# Shaping a nanobody to the strands of FeoA

How can one binder accommodate nonpolar side chains, exposed backbone and positive charge within a small area? That is the problem posed by this site on a FeoA family protein from Nitrobacteraceae, where strands bearing isoleucine, alanine and valine lie between arginines. The structures and binding outcomes that follow are computer predictions, not measurements.

The target sequence is: MTQIPHHNGHSHHQPILLGNARRGYRGVVQAIDPQRGTSSLQPVELESRLIELGFVEGAKVEVLHEGIIGRDPIAVRVDNITIAVRRREAMAVVLM

The starting nanobody is: EVQLVESGGGLVQAGGSLRLSCVASGILVRYHTLAWYRQPPGNERDWVATIMDEDTVYADSVKGRFTVSRDNAKNTLYLQMNSLEPEDTATYYCWDQNSNIWGQGTLVTVSS

Folding the sequences together gives this model.
Amino acid sequence: MTQIPHHNGHSHHQPILLGNARRGYRGVVQAIDPQRGTSSLQPVELESRLIELGFVEGAKVEVLHEGIIGRDPIAVRVDNITIAVRRREAMAVVLM
Amino acid sequence: EVQLVESGGGLVQAGGSLRLSCVASGILVRYHTLAWYRQPPGNERDWVATIMDEDTVYADSVKGRFTVSRDNAKNTLYLQMNSLEPEDTATYYCWDQNSNIWGQGTLVTVSS
């Protein structure tokens, strides 16, 4: 035994935001923080819209596909249905 | 009351083309995110394509062969299907993401 495992893995804990997730990413929704998103909707309205789409704490998400221009919108499976969302608005969706 | 009515399905030979229509009422298609799904016989419903504003996104299995579009004046969503393969055989459904309303479906059968 020549080595002691002493660092606690990755110490940078920046939030993972759905809007930055690449195709194939799988995650679980931690929270909605509408201030992180950019939308024509007010923050309260953006949050409500995302909740209606299924982005609630514990929901499983998978980024399935991306639009051709700017890799936007993304097609995201939320539990059992595939929805489309703009990356700028999906920045409001915080993943675990 | 939101209603979506699909049409244009039928029997077509492999390599052929078909255009499906989804006529909407109770919504204006130009303001909604709309999708096509398909359900192959004996299988679950699979996502095909979505149109949001002027942007589209497609499942890999149909990319380059299928094109989704809409005609705002006719309040209609279209799916142009080219280079059809037997694996494209399914009931095709229109879905309005905003209202979570489905159409009743139109059957497409692709013969080899």
């Amino acid at each position: 035994m020549t080595q002691i495992p002493h660092h606690n893995g990755h110490s940078h804990h920046q939030p993972i935001l759905l809007g930055n997730a690449r195709r194939g990413y799988r995650g679980v929704v931690q929270a909605i923080d509408p201030q992180r998103g950019t939308s024509s909707l007010q923050p309260v309205e953006l949050e409500s819209r995302l909740i209606e789409l299924g982005f609630v704490e514990g929901a499983k998400v998978e980024v399935l596909h991306e639009g051709i221009i700017g890799r936007d919108p993304i097609a995201v499976r939320v539990d059992n249905i595939t929805i489309a969302v703009r990356r700028r608005e999906a920045m409001a969706v915080v993943l675990m | 009351e939101v209603q979506l009515v699909e049409s244009g399905g039928g029997l077509v030979q492999a390599g052929g083309s078909l255009r499906l229509s989804c006529v909407a009422s109770g919504i204006l298609v130009r303001y909604h995110t709309l999708a096509w799904y398909r359900q192959p016989p004996g299988n679950e419903r699979d996502w095909v394509a979505t149109i949001m504003d002027e942007d589209t996104v497609y499942a890999d299995s149909v990319k380059g062969r299928f094109t989704v579009s809409r005609d705002n004046a006719k309040n209609t969503l279209y799916l142009q299907m080219n280079s059809l393969e037997p694996e494209d055989t399914a009931t095709y459904y229109c879905w309005d993401q905003n209202s979570n309303i489905w159409g009743q479906g139109t059957l497409v059968t692709v013969s080899s």

Numbering is sequential along each chain and follows no antibody scheme. Each step mutates the nanobody and compares the result with the reference, the best design so far.

At the outset, the binder's CDR2 loop reaches from target H65 across P73 and A84 to R86. In CDR3, W95 and Q97 meet target I83, while framework residues Y37 and W47 engage target T82.

## CDR2 along the target's strands

Step 1 is V57I. The valine rests against target H65, E66, G67 and A75. Incorporating V57I is predicted to boost affinity, and this design becomes the reference. Isoleucine keeps H65 and A75 and trades the other two for P73, although binder M52 loses a backbone hydrogen bond to target R86. The extra carbon probably fills this partly nonpolar patch better.

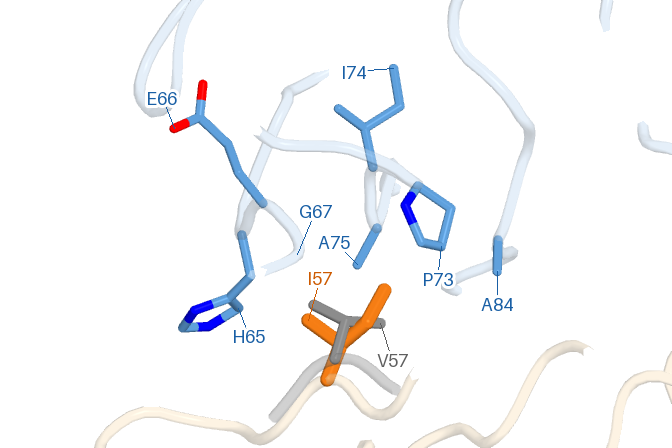
V57I near target H65, P73 and A75, with the old side chain in gray, the new one in orange and target residues in blue. Throughout, dashed lines are the polar contacts of just the one model drawn; the discussion ignores those that don't recur across predictions.

Step 2 is T33N+I57N. T33, in CDR1, only grazes target A84, while I57 covers target H65, P73 and A75. The mutant should bind far less avidly than the reference, by prediction, and no reliable pose emerges. Placing an amide on a nonpolar patch is a plausible cause, but T33N may contribute.

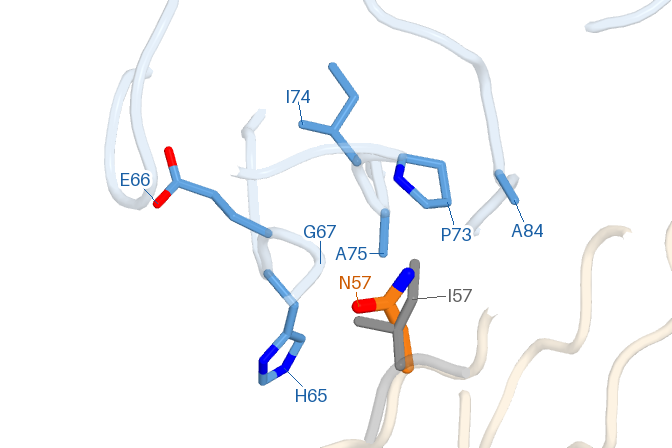
I57N near target H65, P73 and A75.

Step 3 is D55S. The aspartate lies against target P73 and forms a salt bridge with target R86. Introduce D55S and the prediction is no real shift in binding, so the reference stays. Serine keeps P73 and gives up the salt bridge, which may be dispensable because binder D53 also pairs with R86.

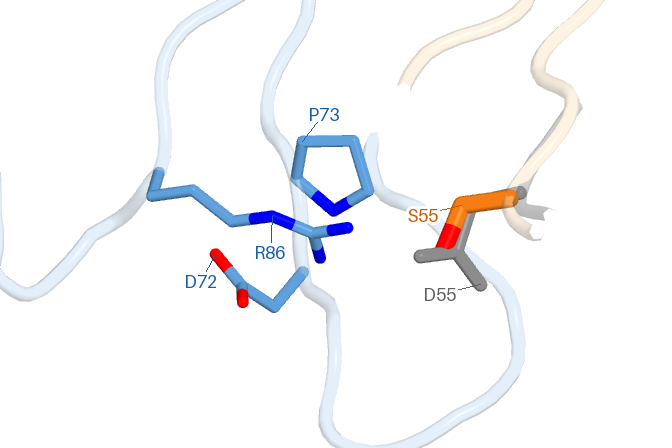
D55S near target D72, P73 and R86.

Step 4 is M52I. The methionine nestles among target P73, A84 and R86. Evaluated for its predicted effect on binding, M52I is unfavorable. Isoleucine keeps P73 and R86 but loses A84, suggesting that the shorter, branched chain covers less of the site with the loop as it now stands.

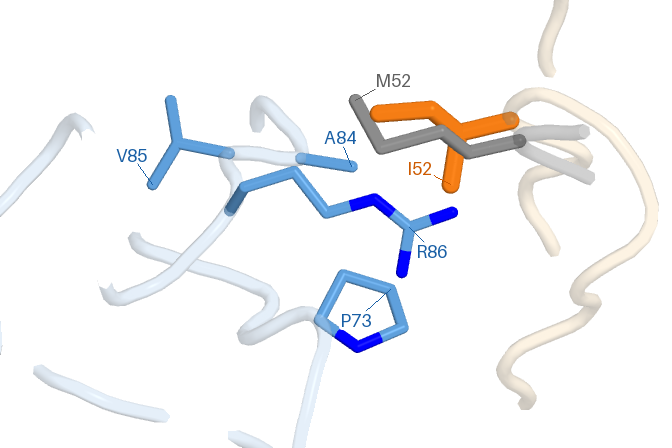
M52I near target P73, A84, V85 and R86.

Step 5 is T33M+I57F+Y58Q+Q97L. T33 skims target A84, I57 covers its patch by target P73, and the backbone of Y58 hydrogen-bonds to target H65. Q97 contacts target L53 and I83 and hydrogen-bonds to the backbone of A84. The resulting binder is predicted to be much looser than the reference and has no dependable pose. Leucine cannot make glutamine's side-chain hydrogen bond, and phenylalanine may be too bulky at 57, but the four effects cannot be separated.

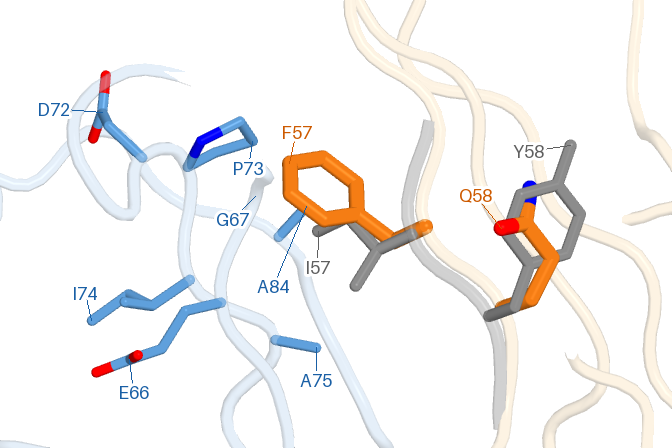
I57F and Y58Q, with the variant laid onto the earlier design's pose, near target G67, P73, I74 and A75.

## The residues facing target R86

Step 6 is D53E+Y58E. D53 forms a salt bridge with target R86, and Y58 bonds through its backbone to target H65. Think of this pair as neutral for predicted binding; it is not carried forward. Both interactions survive, and binder M52 gains contact with target V85. This is chemically reasonable, since glutamate preserves the charge at 53 and a backbone bond needs no particular side chain.

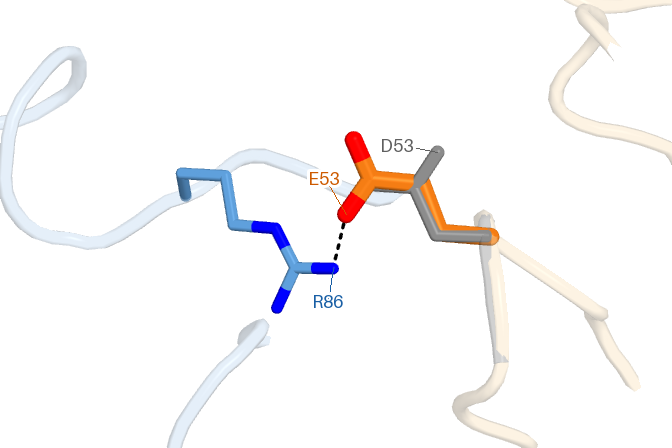
D53E beside target R86.

Step 7 is D53F+A59S. D53 pairs with target R86, whereas A59 scarcely reaches target H65. Incorporating both is expected to reduce affinity sharply. F53 only brushes R86 and S59 remains peripheral, though binder I57 picks up target I74. The lost charge pair is the likeliest cause, but the serine is not tested separately.

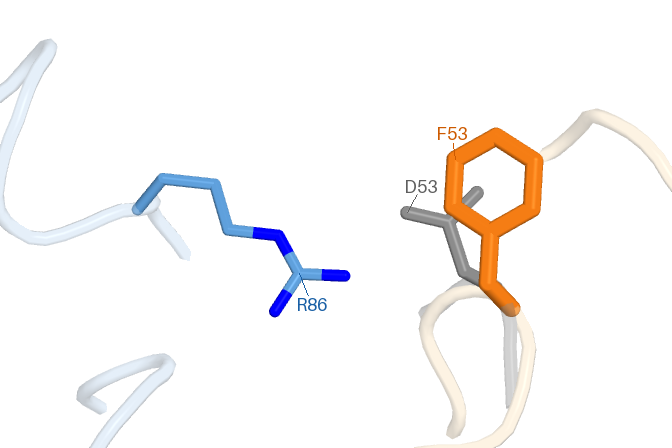
D53F beside target R86.

Step 8 is T50I+D53L+Y58M+N98Y. T50 lightly touches target A84, D53 and Y58 bond to target R86 and H65 respectively, and N98 has no steady partner. In the model, this mutant should bind far less avidly than the reference. I50 now meets target T82, I83 and A84, Y98 meets target R49, and binder W47 and M52 also gain contacts. However, the salt bridge at 53 and the backbone bond at 58 disappear. The added packing may fail to repay those losses, or may itself crowd the strand.

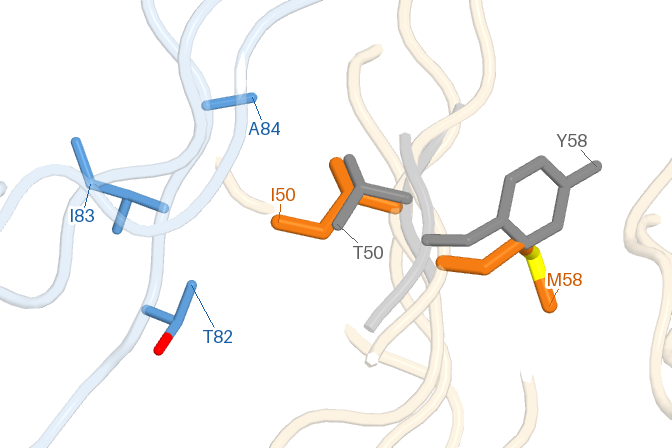
T50I and Y58M, with target T82, I83 and A84.

Step 9 is D53K+D55R+Y58G+Q97D. Both aspartates pair with target R86, Y58 bonds to target H65, and Q97 engages target L53, I83 and A84. Introduce these four and the prediction is a steep decline in binding, with no trustworthy pose. Two positive charges would probably repel R86. Glycine could also loosen the loop, and aspartate would bring charge to a nonpolar surface.

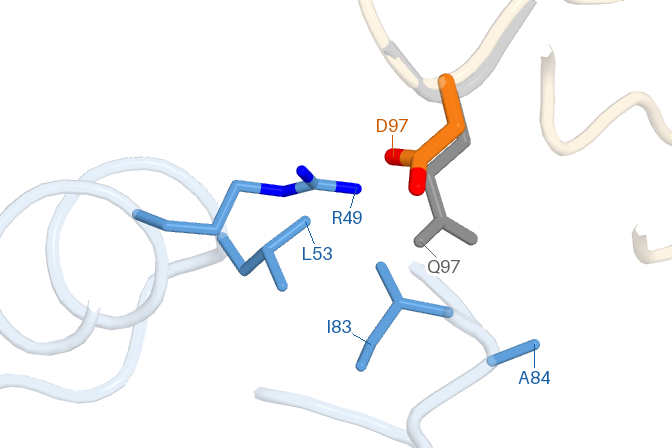
Q97D, with the variant laid onto the earlier design's pose, near target R49, L53, I83 and A84.

Step 10 is M52I+D53E+D55S+A59T. M52 lies against target P73, A84 and R86, both aspartates pair with that arginine, D55 also touches P73, and A59 grazes target H65. The predicted effect on binding is favorable, and all four mutations enter the new reference.

I52 contacts target P73, A84 and V85, and its backbone hydrogen-bonds to R86. E53 bridges both R86 and R88, while S55 keeps P73 and hydrogen-bonds to R86. T59 stays marginal, and binder I57 gains target I74. Alone, M52I is unfavorable and D55S neutral, so the gain probably reflects how the loop settles as a whole. No single mutation can take the credit.

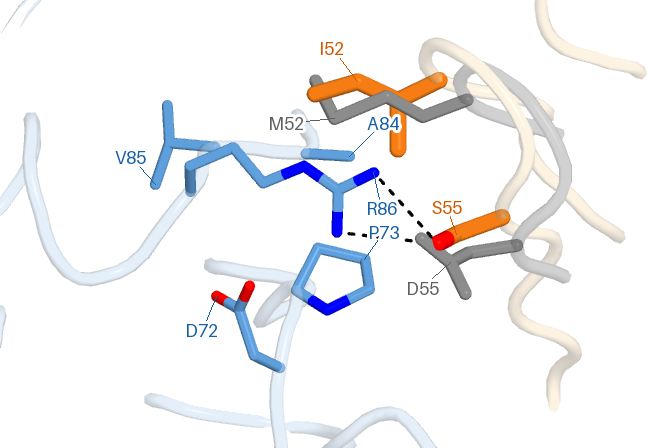
M52I and D55S near target P73, A84, V85 and R86.

Step 11 is I52T+S55E. Both original residues touch target P73 and hydrogen-bond to R86, and I52 also covers target A84 and V85. The resulting binder is predicted to be far looser than the reference, and the model cannot place it with confidence. Threonine offers less nonpolar surface, and glutamate may be too long for this position near target D72. Charge alone is a doubtful explanation, since aspartate is accommodated at 55 in earlier designs.

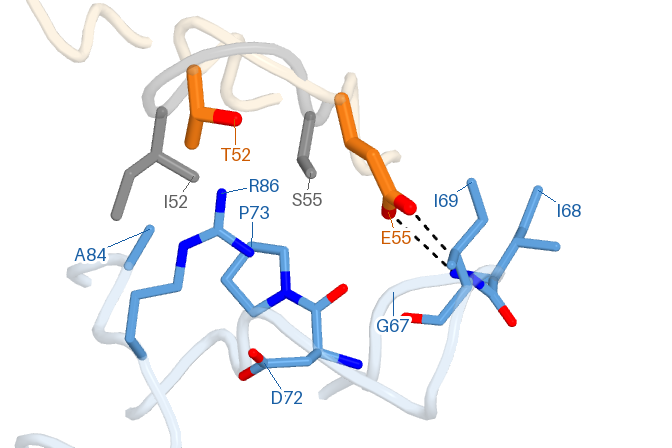
I52T and S55E near target D72, P73, A84 and R86.

## The surface by target A84 and the edge by H65

Step 12 is T50I+I52L+S55N+Y58F. In this reference, T50 rests on target A84, I52 and S55 hold target P73 and R86, and Y58 only skims target H65. Think of the set as a large downgrade to predicted binding. I50 spreads over target T82, I83 and A84, binder W47 gains target L64, and F58 stays peripheral. L52 and N55 remain in contact with the target, but both hydrogen bonds to R86 vanish. As in step 8, a bulkier residue at 50 accompanies lost polar bonds, perhaps because it displaces the loop.

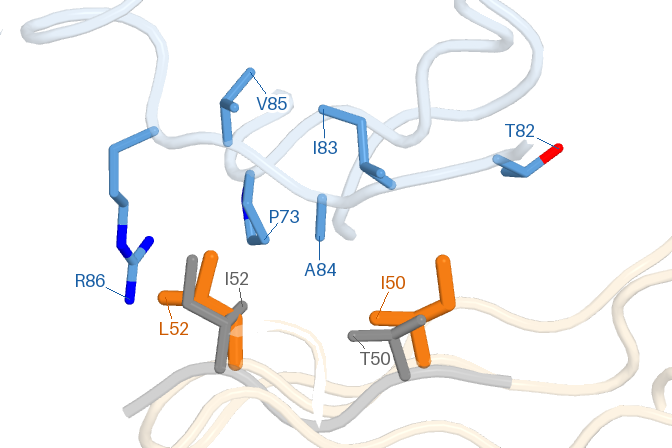
T50I and I52L near target P73, T82, I83, A84 and R86.

Step 13 is T50S+S99N. T50 sits against target A84, and S99 has no lasting contact with the target. Incorporating the pair is predicted to boost affinity, and both mutations pass into the new reference. S50 only grazes A84 and N99 still has no partner, so the contacts do not explain the gain. A smaller residue at 50 might ease the fit, but either mutation could be responsible.

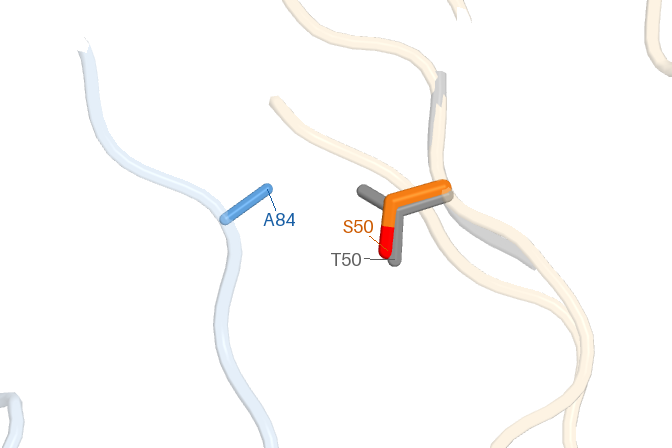
T50S beside target A84.

Step 14 is T33Y+I52F+Y58N+N98E. T33, Y58 and N98 make only glancing contact with target A84, H65 and R49 respectively, while I52 covers target P73, A84 and V85 and bonds to R86. The mutant is expected to bind far less avidly than the reference, and its pose is uncertain. Two new aromatic rings near A84 could overfill the space, though neither is tested alone.

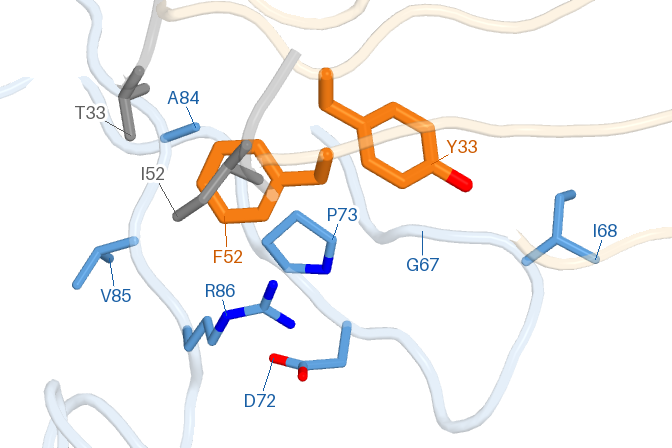
T33Y and I52F near target P73, A84, V85 and R86.

Step 15 is T59I. The threonine just reaches target H65. Introduce T59I and predicted binding hardly shifts, so the reference keeps threonine. Isoleucine is equally marginal, and binder D60 loses its contact with H65. The hydroxyl at 59 therefore appears unnecessary.

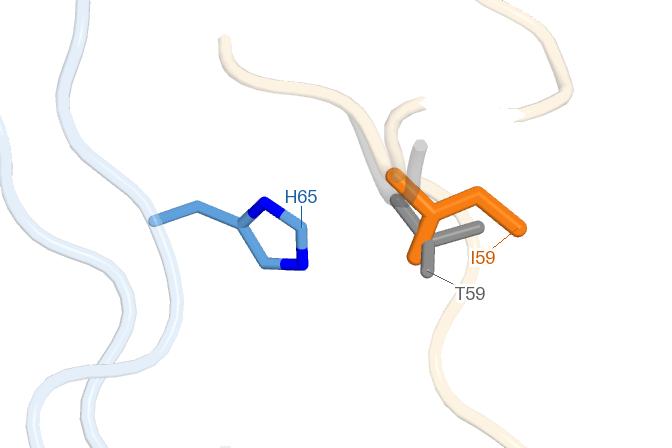
T59I beside target H65.

Step 16 is Y58N. The tyrosine makes only slight contact with target H65. The predicted effect on binding is neutral, and tyrosine stays. Asparagine touches H65 just as lightly, suggesting that the ring contributes little and that Y58N alone does not account for step 14.

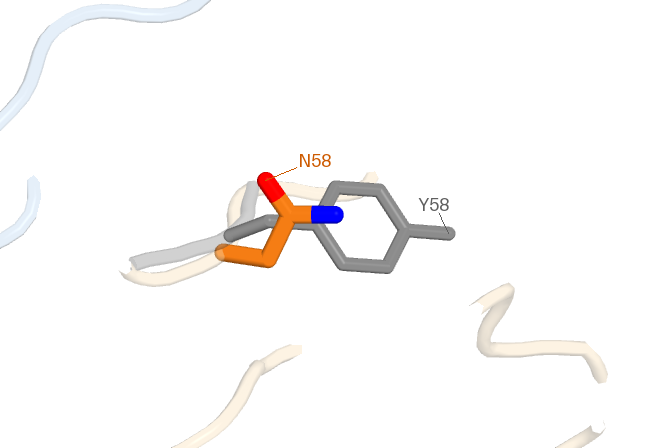
Y58N, with no target residue close enough to be drawn.

Step 17 is I52M+T59A, which restores two starting residues. I52 covers target P73, A84 and V85 and bonds through its backbone to R86, while T59 grazes target H65. The resulting binder is predicted to be much looser than the reference. M52 touches all four partners but lacks the hydrogen bond, and A59 remains marginal. Methionine does make that bond in the starting design, so the geometry probably depends on its neighbors. Threonine and isoleucine both branch close to the backbone, and losing that branch at 59 may matter too.

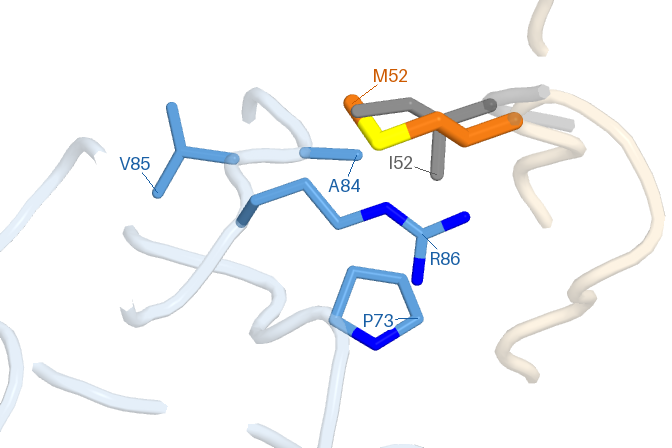
I52M near target P73, A84, V85 and R86.

## The whole interface

The best design comes from step 13 and carries T50S+M52I+D53E+D55S+V57I+A59T+S99N. It is predicted to bind far better than the starting nanobody, with a confidently modelled interface.

Its sequence is: EVQLVESGGGLVQAGGSLRLSCVASGILVRYHTLAWYRQPPGNERDWVASIIEESTIYTDSVKGRFTVSRDNAKNTLYLQMNSLEPEDTATYYCWDQNNNIWGQGTLVTVSS

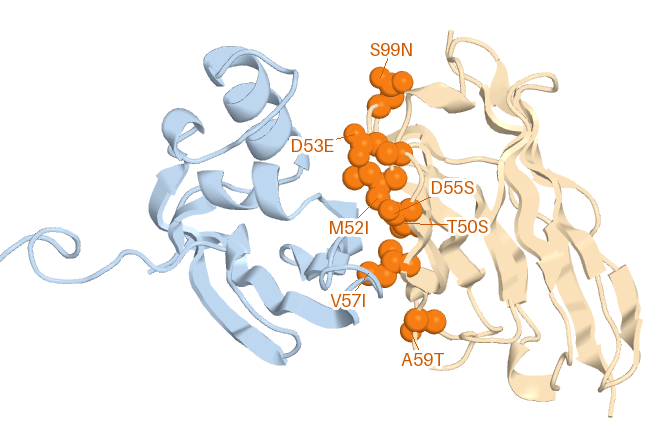
The whole final complex, with the target in pale blue, the binder in pale orange and side chains that differ from the start as orange spheres.

The predictions favor medium-sized nonpolar side chains over target P73 and the neighboring strands. Isoleucine at binder position 57 has the most direct support. Isoleucine also suits 52, but only in context, here alongside E53, S55 and T59. They favor an acid at 53 to meet the target's arginines, with glutamate able to reach both R86 and R88. Serine suffices at 55 and suits 50, while 58 tolerates substitution.

Every improved design also retains the same supporting residues. In the best one, binder Y37 and Q97 hydrogen-bond to the backbone of target T82 and A84. W47 lies on target H65, A75 and T82, W95 and W102 cover target I81, and D60 pairs with target R23.

The predictions disfavor designs that remove or reverse the charge at 53, add bulk at 50, or put aromatic or polar side chains at 52 or 57. These warnings rest on combined mutations, so individual blame is uncertain. Across those combinations, extra packing does not rescue predicted binding when the polar bonds to target R86 are lost.